Fitting an antibody to a Helicobacter arsenate reductase family protein

A surface that mixes acidic, basic and nonpolar side chains poses a chemical problem: a binder must cover the greasy patches while compensating any charged groups it takes out of water. Here that surface belongs to an arsenate reductase family protein from Helicobacter, and the binder is an antibody Fv. All structures and binding outcomes below are computed, not measured.

Target sequence: MMKVWGIKNCQSVKKALEVLERKNIAYVFIDYKKNPPSAAQIGQWVQQVGIDIVLNVKGKTYRDLQLKDKNLSLDAKIAMMCEYPTLIKRPILEKDEEVYFGFDEQKYEEIL

Starting Fv: VH: QVQLVQSGAEVKKPGASVKVSCKASGYTSTIYPLNWVRQAPGQGLEWMGWIVLSDGQADYAQKVQGRVTMTADTSTSTAYMDLRSLRSDDTAVYYCARLYRDDSNTLNWVWGQGTTVTVSS VL: DIVMTQTPLSLSVTPGQPASISCKSSQSLLLDDGNNLLYWYLQKPGQPPQLLIYEASNRASGVPDRFSGSGSGTDFTLKISRVEAEDVGIYYCMQRFSVQLTFGQGTKVEIK

Backbone model:
């Protein structure tokens, strides 16, 4: 069963779900504001794809917390993502042991 | 259940240092940051900083920057707060506190019992 | 630093009567996911603070339903529908919108 993590009111998440629905693909949606991922889950994603793909450095939360100037360690970045899930890029698509961050229509057409 | 147990009360002279310990017991995750908060007599709560126990990454409040060092010993699940160049207005109860999510996915703050530090000439 | 301002600073209440405490922040605590990073604590005499409300409106585990939080952005309110003797203490609001946490001055609640 395919999993999609995100936030209900996010446009990129809505676009990802529309592609899955248009293609009649079954999925489970996880609102990570309400059900935030554990530190273990975030750590696994970071191991799979690297911190630069998981952490949303261009978002408002990253700017508001002023994280650029803090030179955070990897573990501190994971801790911040646990406490502030909007630091995690969205949507997150889990498919066949692989994970994809952010919405890219061309990429979604290739893998789905 | 996570519990935080702190070291005992301290009486110090101005100019000295104090090191307060905070030992976690029960289930612990070294990723969740541990915070230090102090409360001077008759006053409100003042945040001093936080530390990620697993790697020692810390961030300090501007008012205590340069006088405080926060460290951790993961083998004993103990965090330390070392405050140097003590002044009488450092007299306070010092708390450690940790944020975590319980089994019900409810956000909790666990506080230590507090450590009284008295700085008097 | 984000300045947190509580009113009133002191409140004397007849048992069974309601109480209301205001907390205002110097900037918005609203994340782009709609979550307000505002917390309420009660510090009973001789005890460390204990969490009452997290993220503006969610009661912490074990907190009676006579406690409720509301508000968004810069203006927040804690209400106690019927004050009981065990509710005596100092109430603090706290923000986690930045990693530099700040607290309100506190509101002392006493029984008449």
């Amino acid at each position: 069963m395919m999993k999609v993590w995100g936030i209900k009111n996010c446009q990129s998440v809505k676009k990802a779900l529309e592609v899955l629905e248009r293609k009649n693909i079954a999925y489970v949606f996880i609102d990570y504001k309400k059900n935030p991922p554990s530190a273990a889950q975030i750590g696994q994603w970071v191991q799979q794809v690297g911190i630069d793909i998981v952490l949303n450095v261009k978002g408002k939360t990253y700017r508001d917390l002023q994280l650029k100037d803090k030179n955070l360690s990897l573990d501190a970045k994971i801790a911040m993502m646990c406490e502030y899930p909007t630091l995690i890029k969205r949507p997150i698509l889990e498919k066949d042991e692989e994970v994809y961050f952010g919405f890219d229509e061309q990429k979604y057409e290739e893998i789905l | 259940q996570v519990q935080l147990v702190q070291s005992g009360a301290e009486v110090k002279k101005p100019g000295a240092s104090v090191k307060v310990s905070c030992k976690a017991s029960g289930y612990t995750s070294t990723i969740y940051p541990l915070n230090w908060v102090r409360q001077a007599p008759g006053q409100g709560l003042e945040w001093m900083g936080w530390i990620v126990l697993s790697d020692g990454q810390a961030d300090y409040a501007q008012k205590v920057q340069g006088r405080v060092t926060m460290t951790a010993d993961t083998s004993t699940s103990t965090a330390y707060m070392d405050l140097r160049s003590l002044r009488s207005d450092d007299t306070a109860v010092y708390y450690c506190a940790r944020l975590y999510r319980d089994d019900s996915n409810t956000l909790n703050w666990v506080w230590g019992q507090g450590t009284t530090v008295t700085v008097s000439s | 630093d984000i300045v947190m301002t509580q009113t009133p600073l002191s409140l004397s209440v007849t048992p069974g009567q309601p109480a209301s405490i205001s907390c205002k922040s110097s900037q918005s605590l609203l994340l782009d996911d709609g979550n307000n990073l505002l917390y309420w604590y009660l510090q009973k005499p001789g005890q460390p603070p204990q969490l009452l409300i997290y993220e503006a409106s969610n009661r912490a585990s074990g907190v009676p339903d006579r406690f409720s939080g509301s508000g968004s952005g810069t203006d927040f309110t804690l209400k106690i529908s019927r004050v009981e003797a065990e509710d005596v203490g100092i109430y603090y609001c706290m923000q986690r919108f930045s990693v530099q946490l700040t607290f309100g001055q506190g509101t002392k609640v006493e029984i008449k």

Binder residues are marked HC (heavy chain) or LC (light chain), and unmarked residues are the target's. Numbering is sequential along each chain. Every design is made from, and compared with, the running best, initially the starting Fv.

1. Does combining HC Ser54→Phe, HC Asn105→Asp, LC Asp32→Gly and LC Asn35→Gly weaken or strengthen association with the target? It greatly weakens predicted association and is discarded. Originally HC Ser54 hydrogen-bonds to Asp75 and LC Asn35 rests against Lys33, while the other two only graze the target. The variant cannot be placed reliably. Phenylalanine's inability to replace the serine hydrogen bond is one possible cause.

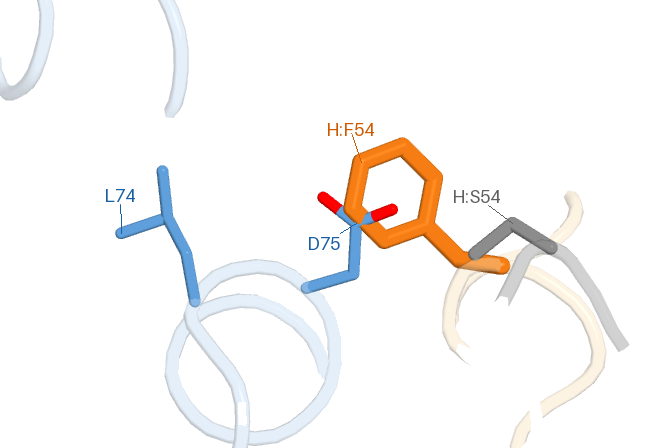
HC Ser54→Phe overlaid on the earlier pose near Leu74 and Asp75, with the old side chain gray, the new one orange and target residues blue. In every panel, a dashed line is a polar contact in that particular model; a bond that most other predictions lack is treated as absent in the text.

2. How does LC Arg96→Gly change binding? It severely erodes predicted binding, so the arginine stays. LC Arg96 forms a salt bridge with Glu83 and a backbone hydrogen bond to Tyr84. The glycine variant has no dependable pose, but this lone replacement suggests that a substantial side chain is needed here, either to meet the target or to steady the loop.

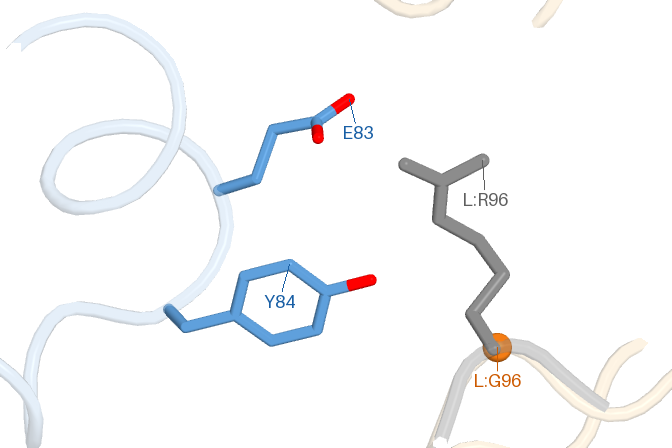
LC Arg96→Gly overlaid on the earlier pose beside Glu83 and Tyr84.

3. Suppose HC Ser54→Asn, HC Asp55→His, LC Asp33→His and LC Leu37→Phe are swapped in. Is that an upgrade? No, it is a large predicted downgrade and is dropped. In the running best, HC Ser54 and HC Asp55 hydrogen-bond to Asp75 and Ser73 respectively, LC Asp33 touches Ile7 and Thr86, and LC Leu37 meets Tyr84. Removing the negative charge beside Asp75 looks helpful, but any benefit is apparently outweighed. Without a trustworthy new pose, the cause stays open.

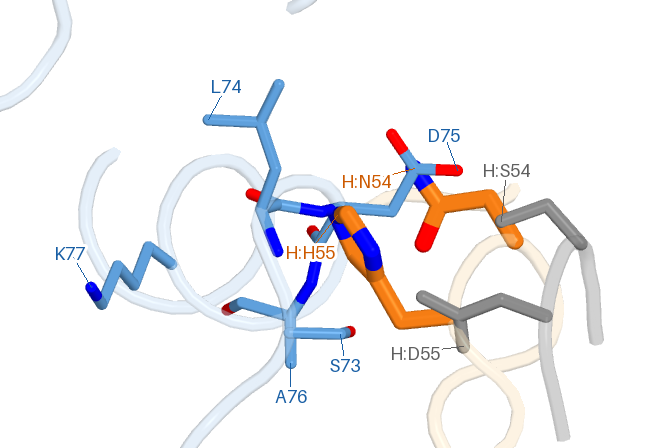
HC Asp55→His and HC Ser54→Asn superimposed on the earlier pose near Ser73, Asp75 and Ala76.

4. Does binding survive HC Trp50→Ile, HC Arg101→Val, LC Leu31→Gln and LC Asp33→Tyr intact? No, it is predicted to weaken sharply, and the starting Fv stands. The original residues lie against Met80, Pro36, Thr61 and the Ile7/Thr86 patch, respectively. Shortening the HC side chains may leave gaps, but no convincing complex emerges and no single replacement can be blamed.

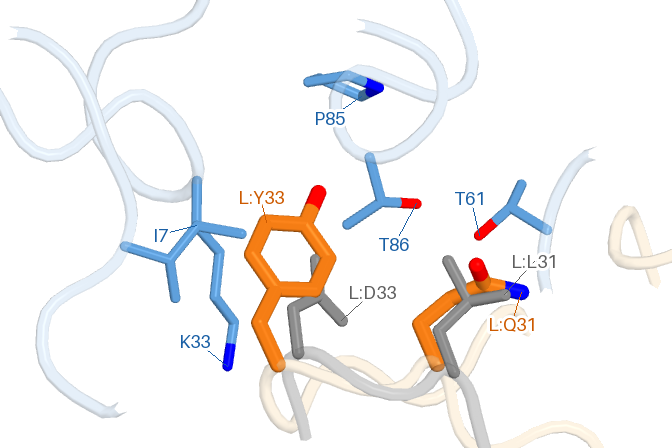
LC Asp33→Tyr and LC Leu31→Gln overlaid on the earlier pose near Ile7, Lys33, Thr61 and Thr86.

5. Do HC Asn105→Gly, LC Leu31→Ile, LC Asp32→Glu and LC Phe97→His weaken or strengthen association? They strengthen it in the model, and this becomes the running best. Where LC Asp32 only brushed the surface, the longer glutamate forms a salt bridge with Arg90 and hydrogen bonds to Thr61 and the backbone of Lys60 and Thr61. LC His97 keeps phenylalanine's contact with Asp64 and adds a hydrogen bond. LC Ile31 and HC Gly105 hardly touch the target, so better polar pairing plausibly explains the shared gain.

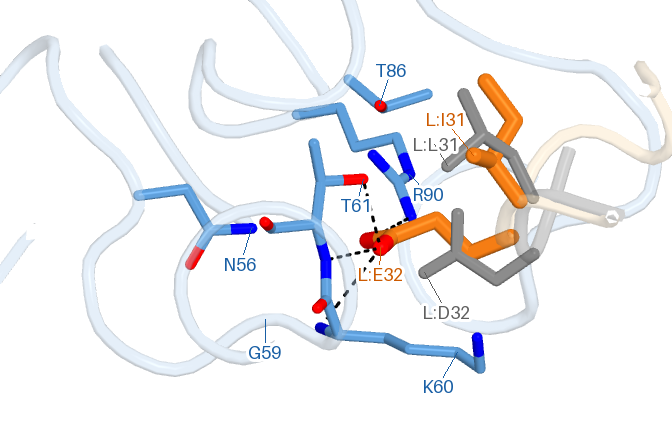
LC Asp32→Glu and LC Leu31→Ile with Lys60, Thr61, Thr86 and Arg90.

6. What do LC Asp33→Thr and LC Ser98→Leu do to binding? They erode predicted binding badly, and neither is kept. LC Asp33 lies against Ile7, Lys33 and Thr86, with a backbone hydrogen bond to Lys33, while LC Ser98 skims Leu65 and Tyr84. Branched threonine might distort its loop, or leucine might crowd the interface, but there is no reliable pose to decide between them.

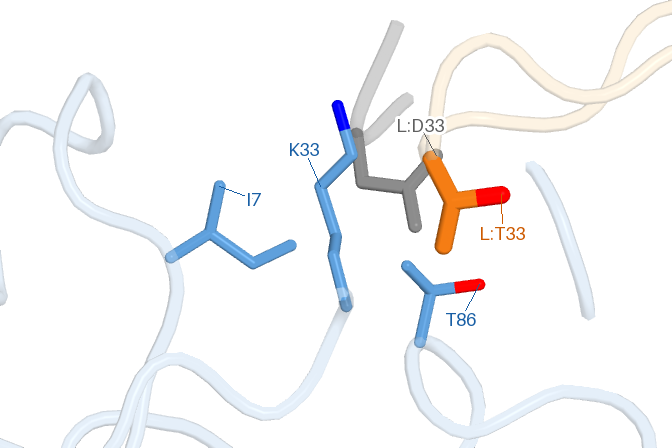
LC Asp33→Thr with Ile7, Lys33 and Thr86.

7. Would swapping in HC Tyr32→Phe and HC Leu99→Arg be an upgrade? Yes, a predicted upgrade, and both carry forward. HC Phe32 retains the contact with Cys82 and also reaches Glu83. HC Arg99 sits against Glu83 as leucine did. Positive charge near that acid may help, although it forms no salt bridge. Meanwhile LC Arg96 loses its bridge to Glu83 and HC Pro33 loses its contact there, so the contacts do not readily explain the gain.

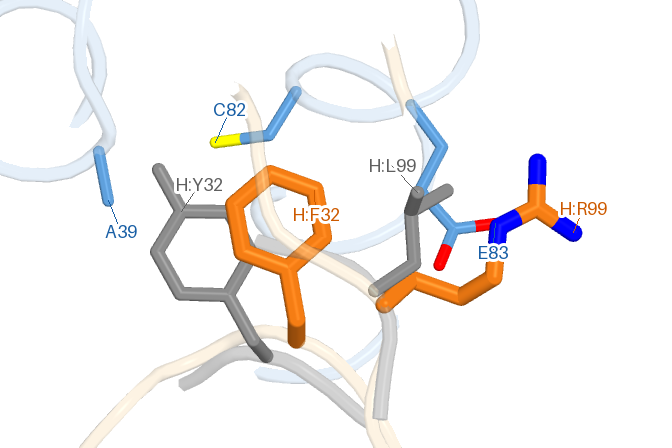
HC Tyr32→Phe and HC Leu99→Arg with Ala39, Cys82 and Glu83.

8. Does binding survive HC Pro33→Arg intact? Yes, and it is predicted to improve, giving a new running best. Proline touched Ala79, whereas arginine extends along Met80 and forms a salt bridge with Glu83. This replacement earns the credit alone, probably because its hydrocarbon stem covers nonpolar surface while its charged tip pairs with the acid. The gain comes despite HC Phe32 losing its contacts and HC Arg101 losing a hydrogen bond to the Cys82 backbone.

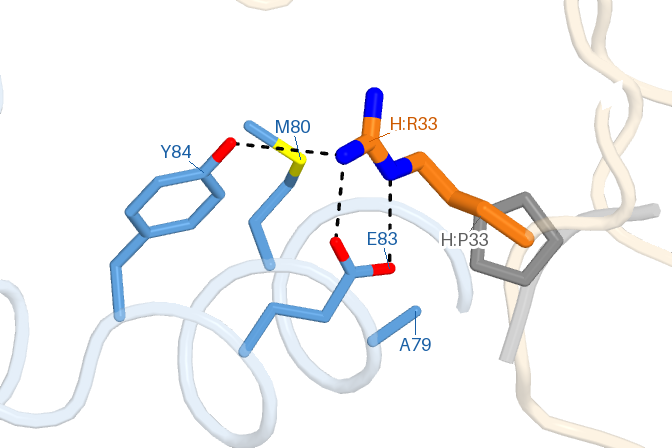
HC Pro33→Arg with Ala79, Met80, Glu83 and Tyr84.

9. Is association weaker or stronger with HC Gln57→Asn, LC Asp33→Tyr, LC Ser98→Gly and LC Val99→Pro? It is computed to be stronger, and all are retained. HC Asn57 keeps a hydrogen bond to the Ser73 backbone and adds one to that of Asn71. LC Tyr33 spreads across Ile7, Asn9, Cys10 and Arg90, preserving its backbone bond to Lys33. LC Pro99 stays on Leu65 and trades Lys70 for Gln66, while LC Gly98 makes little contact. Broader coverage may outweigh LC Glu32 losing its hold on Thr61 and Thr86. The same tyrosine appears in design 4, so a losing combination does not condemn each member.

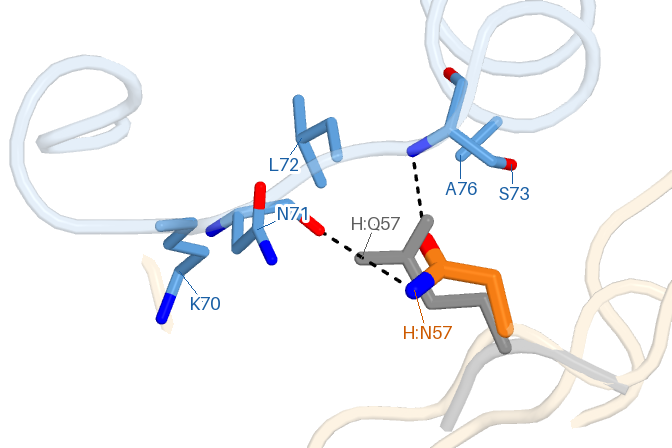
HC Gln57→Asn with Asn71, Leu72, Ser73 and Ala76.

10. How do HC Arg33→Lys, HC Asp59→Glu, LC Glu32→His and LC Tyr33→Met change binding? They cut predicted binding steeply and are set aside. HC Arg33 pairs with Glu83 and now hydrogen-bonds to Tyr84, HC Asp59 pairs with Lys70, LC Tyr33 covers the Ile7 patch, and LC Glu32 is peripheral. Preserving charge need not preserve reach, and methionine lacks a flat ring. Both explanations are conjecture, since the variant's placement is uncertain.

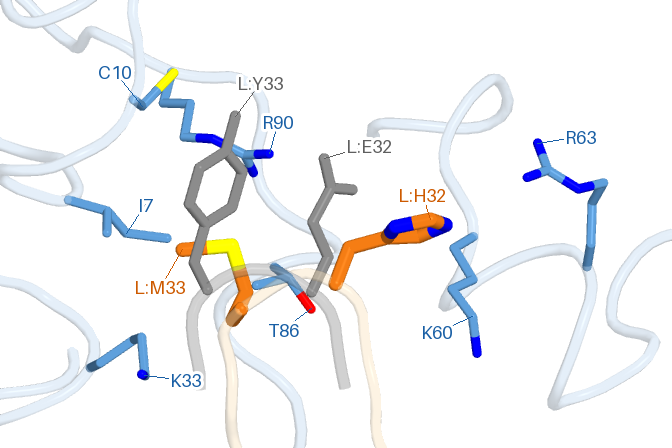
LC Tyr33→Met and LC Glu32→His overlaid on the earlier pose near Ile7, Cys10, Lys60 and Arg90.

11. Suppose the binder takes HC Ile31→Asn, HC Val52→Arg, LC Asn35→Gln and LC Pro99→Phe. Is that an upgrade? No, it is a major predicted downgrade, and the running best holds. HC Ile31 nestles among Ala39, Asp75, Ile78 and Ala79, HC Val52 meets Asp75 and Ala76, and LC Pro99 covers Leu65 and Gln66. LC Asn35 scarcely reaches Lys33. Added polarity or bulk may spoil the close fits, though no credible pose confirms this.

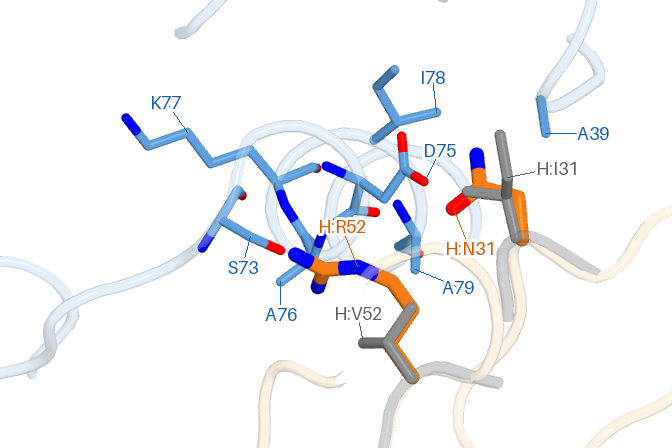
HC Ile31→Asn and HC Val52→Arg superimposed on the earlier pose near Ala39, Asp75, Ala76, Ile78 and Ala79.

12. Does binding come through HC Asp59→Tyr, HC Arg101→Lys, LC Gly34→Asn and LC Arg96→Pro intact? No, modelled binding weakens greatly, and the design is dropped. HC Tyr59 forfeits the Lys70 salt bridge. LC Pro96 keeps the backbone bond to Tyr84 but neither packs against it nor bonds to the Glu83 backbone. HC Lys101 still meets Pro36, and LC Asn34 finds no steady partner. Hydrogen bonds to Asn71 and Asp64 also vanish, and these losses probably outweigh new LC contacts with Thr61, Asp64 and Thr86.

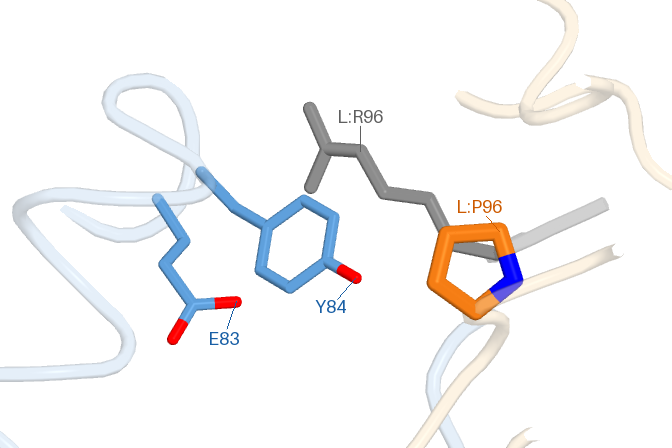
LC Arg96→Pro with Glu83 and Tyr84.

13. Does pairing HC Arg33→His with HC Arg101→Trp weaken or strengthen association? It weakens predicted association severely, so both arginines remain. HC His33 touches Ala79, Met80 and Glu83, but offers Glu83 a hydrogen bond in place of a salt bridge and loses the bond to Tyr84. HC Trp101 keeps the Pro36 contact. Shorter, mostly neutral histidine is the likelier cause, although tryptophan may contribute.

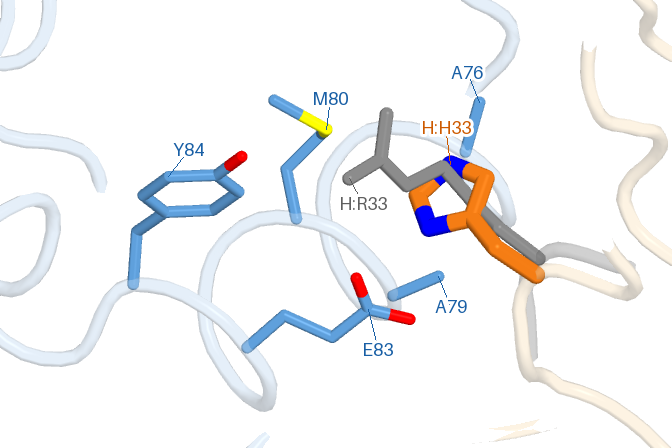
HC Arg33→His with Ala79, Met80, Glu83 and Tyr84.

14. What effect do LC Leu37→Asn, LC Arg96→Lys, LC His97→Arg and LC Gly98→Ser have on binding? They leave predicted binding about as it is, and the running best is unchanged. LC Lys96 gains a salt bridge to Glu83, and LC Arg97 gains one to Asp64 while giving up histidine's bond to Lys60. LC Asn37 largely releases Tyr84, LC Ser98 remains marginal, and LC Pro99 leaves Gln66. Gains and losses appear to cancel.

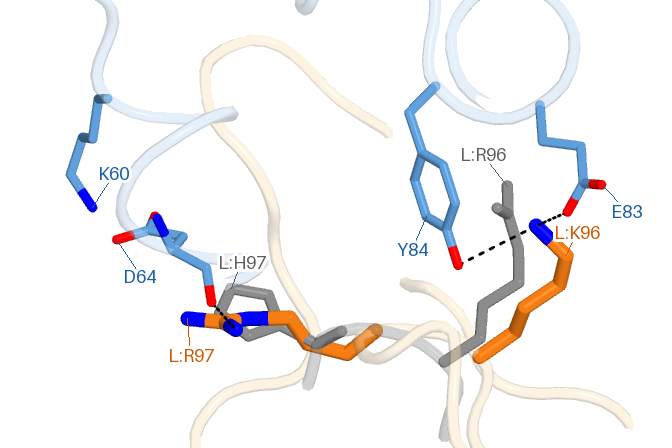
LC Arg96→Lys and LC His97→Arg with Lys60, Asp64, Glu83 and Tyr84.

The overall best is design 9, which also carries the replacements from designs 5, 7 and 8. It is predicted to bind far better than the starting Fv, through a confidently modelled interface.

Final Fv: VH: QVQLVQSGAEVKKPGASVKVSCKASGYTSTIFRLNWVRQAPGQGLEWMGWIVLSDGNADYAQKVQGRVTMTADTSTSTAYMDLRSLRSDDTAVYYCARRYRDDSGTLNWVWGQGTTVTVSS VL: DIVMTQTPLSLSVTPGQPASISCKSSQSLLIEYGNNLLYWYLQKPGQPPQLLIYEASNRASGVPDRFSGSGSGTDFTLKISRVEAEDVGIYYCMQRHGPQLTFGQGTKVEIK

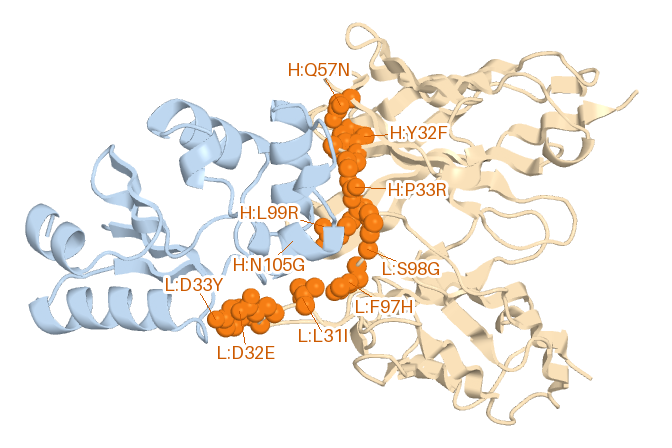
The whole final complex, with the target pale blue, the binder pale orange and side chains that differ from the start as orange spheres.

The predictions favor long, positively charged side chains around Glu83 and Tyr84. The clearest evidence, from lone replacements, supports HC Arg33 and LC Arg96, with lysine tolerated at the latter position in one combination. Grouped replacements give less direct support to an aromatic LC Tyr33 over Ile7 and Cys10, hydrogen bonding from HC Asn57 and LC His97, and a compact LC Pro99 against Leu65.

The favored designs also keep nonpolar HC Ile31, HC Trp50 and HC Val52 against the helix around Ala76, small polar HC Ser54 beside Asp75, and acidic HC Asp59 opposite Lys70. The predictions argue against stripping the side chain from LC Arg96 and, more tentatively, against shortening HC Arg33, crowding snug positions, or assuming that extra salt bridges will repay lost packing.